The target was an HPt domain-containing protein from Vibrio.

Target sequence: MLDFNTIKAMVDNDEDVIMVLLATYLEDYGDCVDKITTLVESHDWHELFLFSHSLKGTLKIIGENSVTQRLENIEHAARQNQAPLNEDLEHAKSELAAIQSQIQHYLANENAYE

Starting minibinder: SLEELRLDIGILLHFSQKLKNVAAGMIADAKGALAAAQQAGDGRETRRVRRKLHRKQRAMRTVKARERRQLRQLIEAAQ

This is the structural model for those sequences.
């Protein structure tokens, strides 16, 4: 889940920068659950590693520190050409969907104040 | 490791470029709104949108400054 206090601290409470960060994340990774699902189903472990590492790195840039632990497990398994544990996949997909909902809600509220 | 550093730098540069692209779009939108308010002769709207434009321009400067700081932090953490 995103911690908006952490995000605010990272950008000195500049709400325009927060909007840029969150809109950019949604543009790049709004379909990340589907992407992970597809890569696992196709056993494309190299691409799963690259995608998981990229998603983890991007989430760290926006201050997320919970689902990134699951993504680390997923990328580790993929690097060894192994299917990730189902527990890690289920938790990651659930948390990523929740993060997407947090971002969509935040952006909708900011548009209401414009 | 150096390979992980290379990947992390790539992620930062890629995401930061996309941040700049989004910020540039917000600036362009605000410039369009400013032009429309000026053409309409709406002084109150012109001042409102001009302040919005300045905030978006500041956000772009912050995005650029963050990229430089985060790149330095990645390099320093790898040593």

All structures and changes in binding described here were computed, and none was measured at the bench.

The first trial changed Arg66 to Leu in the binder's second helix, and the design came out ahead in the prediction. The arginine had rested against target Val11 and hydrogen-bonded to the backbone of Ile61, whereas leucine only grazed Met10, Val11 and Leu21. Elsewhere, binder Leu12 and Thr62 gained contacts, while Phe15, Val22 and Met26 lost some. Removing a charge from these nonpolar surroundings may have let the helices settle differently. Leu66 entered the running best.

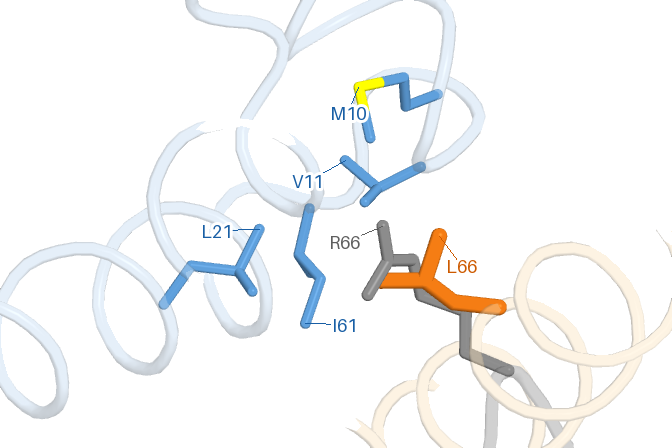
Arg66 to Leu near target Met10, Val11, Leu21 and Ile61, with the old side chain gray, the new one orange and the target's residues blue. The close-ups each come from a single predicted structure, whose polar contacts are dashed; the text goes by what most predictions agree on, which may be fewer bonds.

Trial 2 combined Phe15 to Thr in the first helix with Arg55 to Asn in the second. The modelled interaction became much weaker, and both were dropped. The phenyl ring had spanned target Leu21, Thr24, Thr58 and Ile61, but the small threonine reached only Ile61. Position 55 hardly met target Asp16 before or after, so lost packing at 15 was the likelier cause, though the pair was not separated.

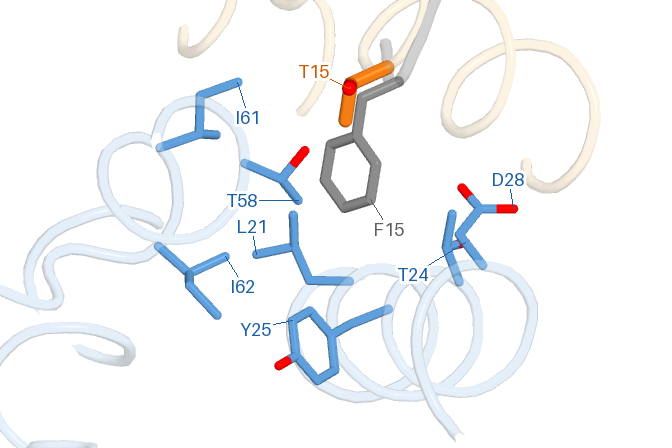
Phe15 to Thr among target Leu21, Thr24, Thr58 and Ile61.

Thr62 to Ile, in trial 3, was predicted to stabilize the complex. On the second helix, threonine had lain against target Val11 and Val17 and hydrogen-bonded to Asp14. Isoleucine gave up that bond but packed against all of these residues, suggesting that nonpolar bulk beside the valines was worth more than a hydroxyl. It joined the running best.

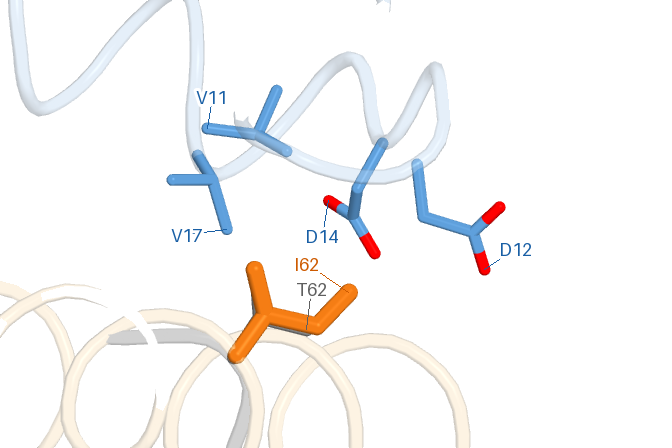
Thr62 to Ile beside target Val11, Asp14 and Val17.

Trial 4 took Ile11 to Trp in the first helix, which put the design far behind in the prediction. Isoleucine had fitted against target His53, Ser54 and Gly57. Tryptophan hydrogen-bonded to Thr58 and the Ser54 backbone but kept only the Ser54 packing, and binder Leu12 lost hold of target Ile61. The indole was probably too bulky where the helices approached closely, and Ile11 stayed.

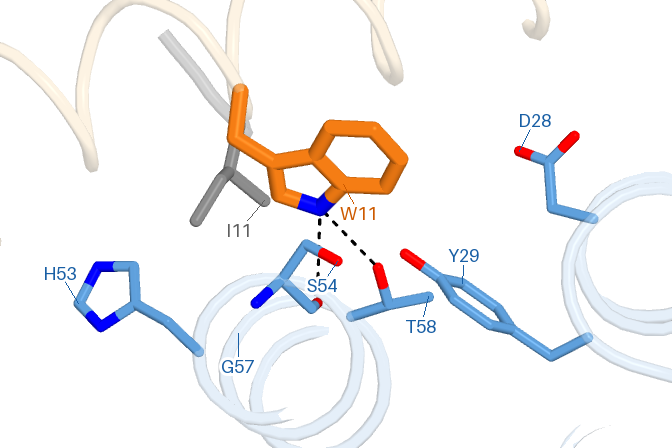
Ile11 to Trp beside target His53, Ser54, Gly57 and Thr58.

With Leu19 to Ala and Val22 to Arg, both in the first helix, trial 5 gave a stronger modelled interaction. Alanine surrendered most of leucine's contact with target Val20, Leu21 and Thr24. Arginine kept valine's contact with Val20, reached Ala23 and formed a salt bridge with Glu27. Binder Met26 also picked up target Met19, and Leu66 closed onto Leu21. Either the charge pair or the room freed by alanine could have helped, and both substitutions passed into the running best.

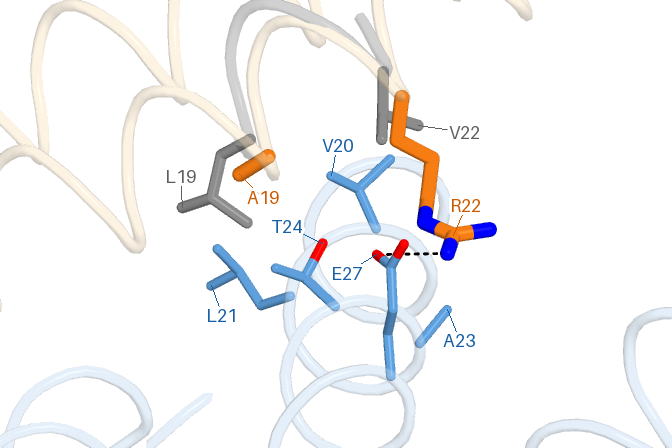
Leu19 to Ala and Val22 to Arg, with target Val20, Leu21, Ala23, Thr24 and Glu27.

In trial 6, Asp8 to Gln left the prediction about level and was not kept. Early in the first helix, aspartate had hydrogen-bonded to target His53, while glutamine found no lasting partner. Binder Glu4 bonded to His53 instead, perhaps compensating, although its salt bridge to target Arg79 and the contact of binder Leu7 with Phe49 were lost.

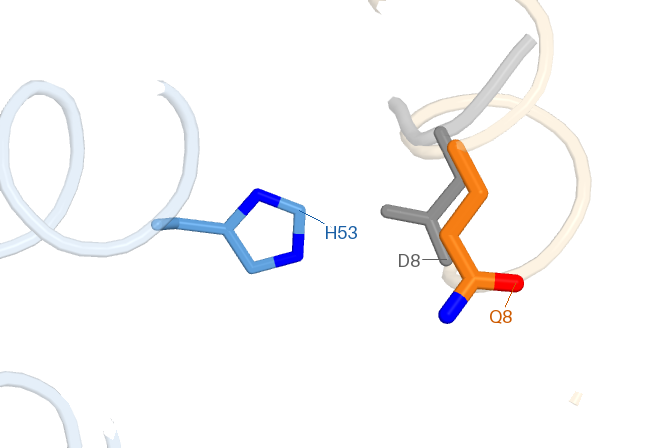
Asp8 to Gln near target His53.

Trial 7 paired Phe15 to Ile with Ala59 to Gly and was predicted to destabilize the complex greatly. Isoleucine retained target Thr24, Thr58 and Ile61 but missed the ring's contacts with Leu21, Tyr25 and Ile62. Position 59 made little contact in either form, though glycine could have loosened the second helix. Together with trial 2, this suggested that position 15 needed a large side chain, but neither trial isolated it. Both substitutions were discarded.

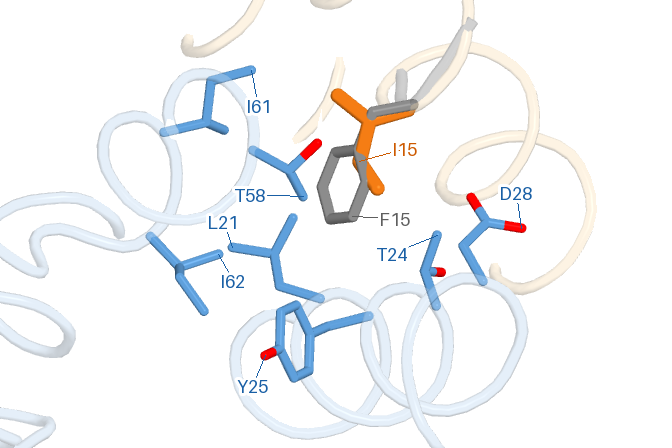
Phe15 to Ile among target Leu21, Thr24, Tyr25, Thr58, Ile61 and Ile62.

Trial 8, Met26 to Gln, made little difference to the modelled interaction. From the first helix, methionine had covered target Asp16, Met19 and Val20, while the polar glutamine merely brushed Val20. New contacts from binder Arg55 and Ala59 to Asp16 may have offset the loss. Met26 remained.

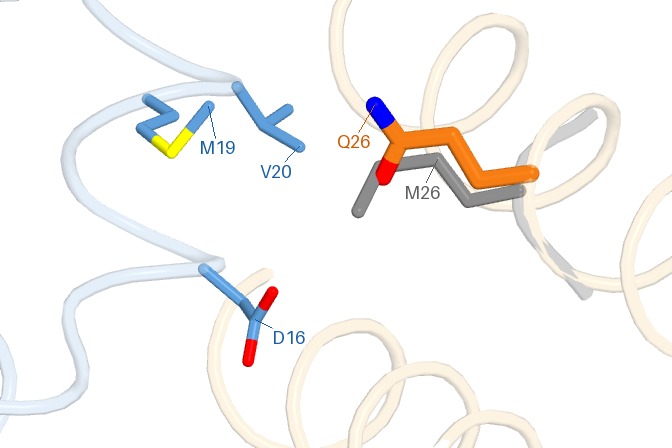
Met26 to Gln near target Asp16, Met19 and Val20.

For Leu66 to Met in trial 9, the design came out neither ahead nor behind in the prediction. Both side chains leaned on target Leu21, so either nonpolar residue seemed to serve. The running best kept leucine.

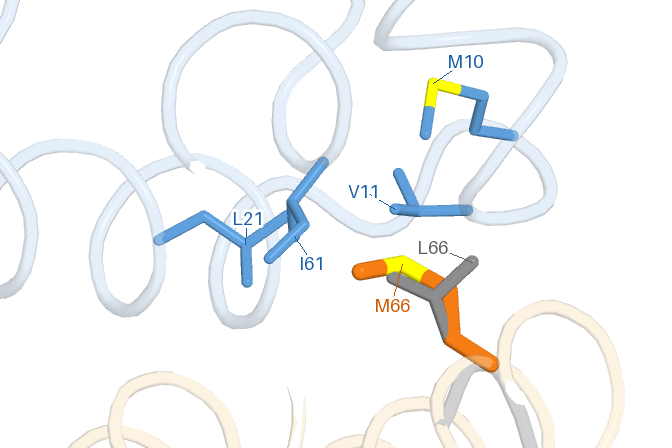
Leu66 to Met near target Met10, Val11, Leu21 and Ile61.

Trial 10 changed Arg55 to Lys, with no clear effect on predicted stability. The positive charge was preserved, and neither side chain did more than skim target Asp16. Arginine was retained.

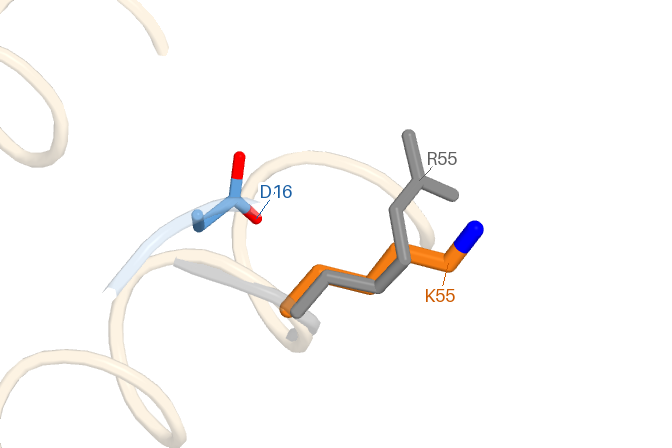
Arg55 to Lys near target Asp16.

Lys56 to Glu followed in trial 11, and the modelled interaction stayed about as strong. This charge reversal on the second helix removed salt bridges to target Asp16 and Glu114. Binder Arg55 took over the pairing with Asp16 and Lys18 gained one with Glu27, which may explain the tolerance. The substitution was not adopted.

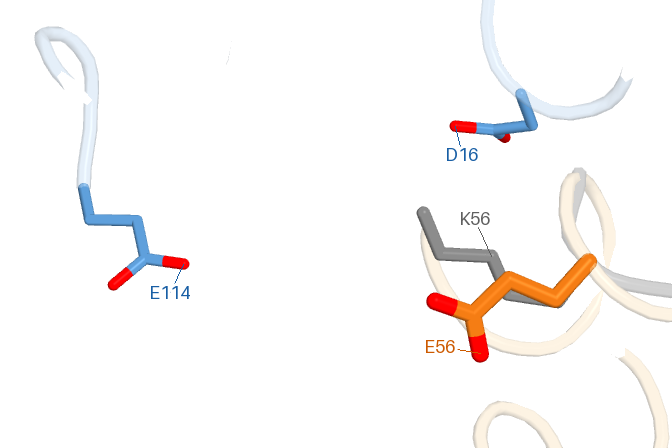
Lys56 to Glu near target Asp16 and Glu114.

Trial 12 tried Met26 to Tyr, and the prediction hardly moved. The ring preserved packing on target Met19 and Val20 but lost Asp16, which binder Arg55 and Ala59 again engaged. Aromatic bulk apparently added nothing here, so methionine stayed.

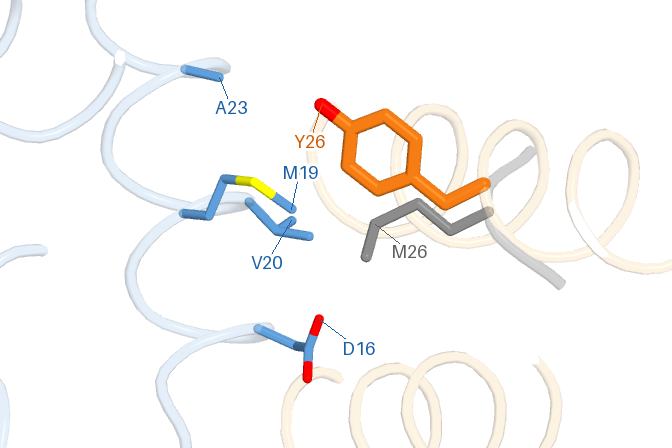
Met26 to Tyr beside target Asp16, Met19, Val20 and Ala23.

His14 to Asn and Lys56 to Asp, in trial 13, were together predicted to leave stability much the same. Asparagine lost the first-helix histidine's hydrogen bond to target Asp28, and aspartate replaced the lysine's salt bridges with a like charge near Asp16. Binder Arg55 again paired with Asp16, possibly softening the penalty. Neither substitution was carried forward.

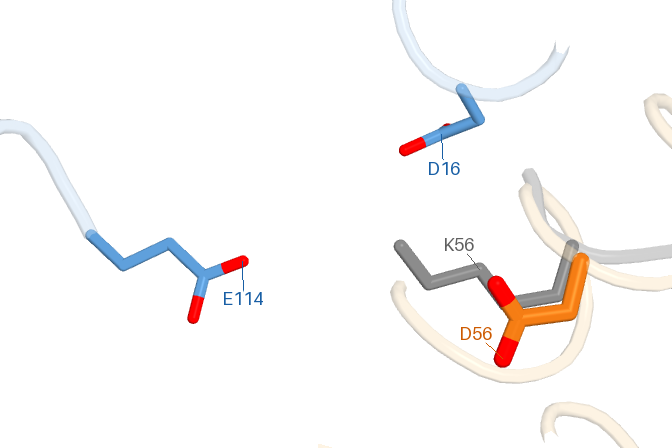
Lys56 to Asp near target Asp16 and Glu114.

In trial 14, Ala23 to Val finished roughly even with the running best in the prediction. Valine extended from the first helix to pack on target Val20, which alanine had scarcely reached, and binder Lys18 paired with Glu27. The contacts did not explain why no benefit followed, and alanine stayed.

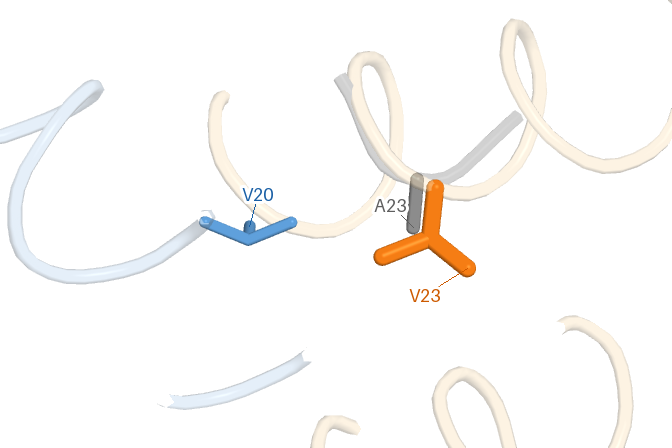
Ala23 to Val beside target Val20.

Trial 15 joined Ile11 to Thr with Lys56 to Thr, leaving the modelled interaction essentially unchanged. Thr11 held target Ser54 and Gly57 but lost His53; its compact, branched shape presumably fitted where tryptophan had not. Thr56 had no steady partner, and binder Arg55 once more bridged to target Asp16. The pair was set aside.

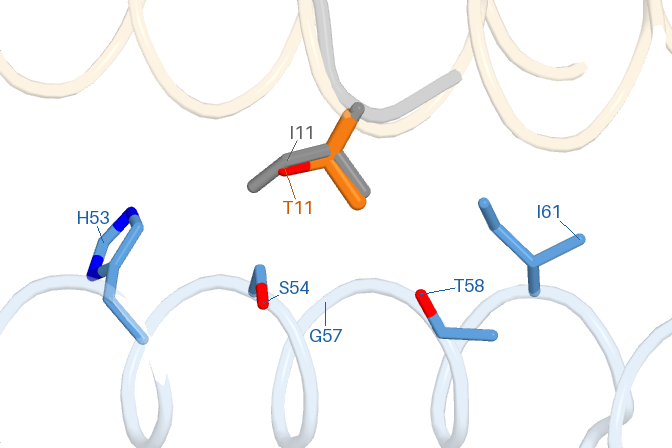
Ile11 to Thr beside target His53, Ser54 and Gly57.

With Lys18 to Ile and Arg22 to Gln, trial 16 came out behind in the prediction. Ile18 traded the salt bridge to target Asp28 for packing on Thr24. Gln22 kept Ala23, lost Val20 and made only a hydrogen bond to Glu27. Binder Leu7 and Met26 also lost contacts. Removing both positive charges opposite this acidic patch probably caused the decline, though their shares were unknown, and both substitutions were rejected.

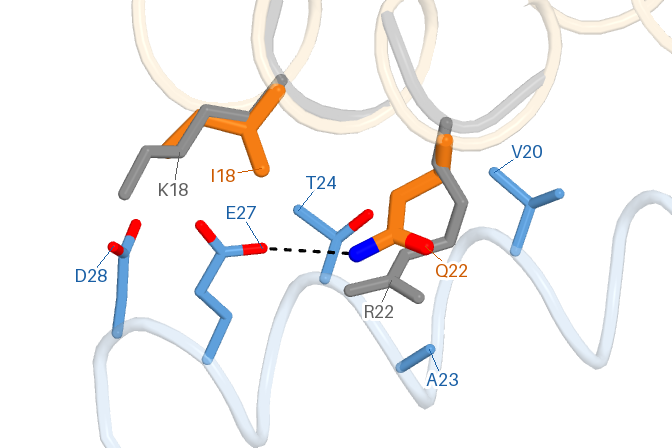
Lys18 to Ile and Arg22 to Gln, with target Val20, Ala23, Thr24, Glu27 and Asp28.

Trial 17 shortened binder Ile62 to Val, and predicted stability held about steady. Valine lost target Asp14 but still packed on Val11 and Val17, supporting the idea that nonpolar contact with those valines was what counted. Isoleucine was kept.

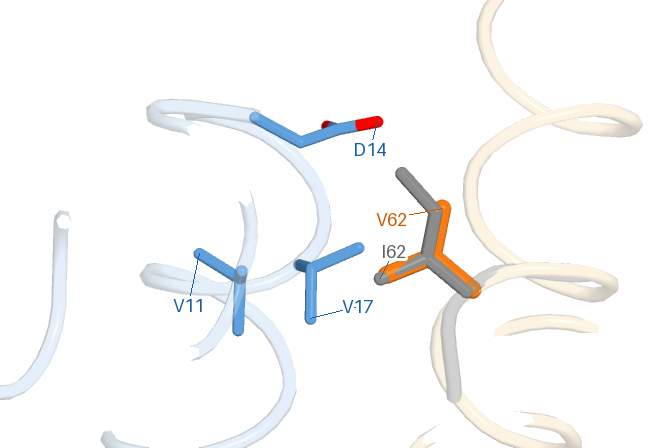
Binder Ile62 to Val beside target Val11, Asp14 and Val17.

The best design overall was that of trial 5, carrying Leu19 to Ala, Val22 to Arg, Thr62 to Ile and Arg66 to Leu. It came out far ahead of the start in the prediction, with a confidently modelled interface.

Final sequence: SLEELRLDIGILLHFSQKAKNRAAGMIADAKGALAAAQQAGDGRETRRVRRKLHRKQRAMRIVKALERRQLRQLIEAAQ

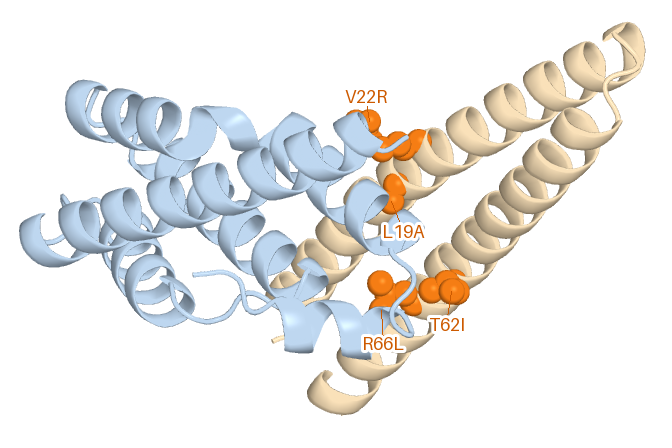
The final complex, with the target pale blue, the binder pale orange and the side chains that differ from the start as orange spheres.

The predictions favored a nonpolar core with positive charges alongside. On the binder's first helix, that meant a large ring, Phe15, against the target surface around Leu21, Tyr25, Thr58 and Ile61, and a compact residue at 11 over Ser54 and Gly57. Lys18 and Arg22, the latter introduced with a small Ala19, complemented target Asp28 and Glu27. On the second helix, the predictions favored Ile or Val at 62 against target Val11 and Val17, and Leu or Met at 66 against Leu21. Binder positions 8, 23, 26 and 56 tolerated the substitutions tried. The changes to avoid were a bulky residue at 11 and, judging from paired substitutions, shrinking Phe15 or neutralizing both 18 and 22.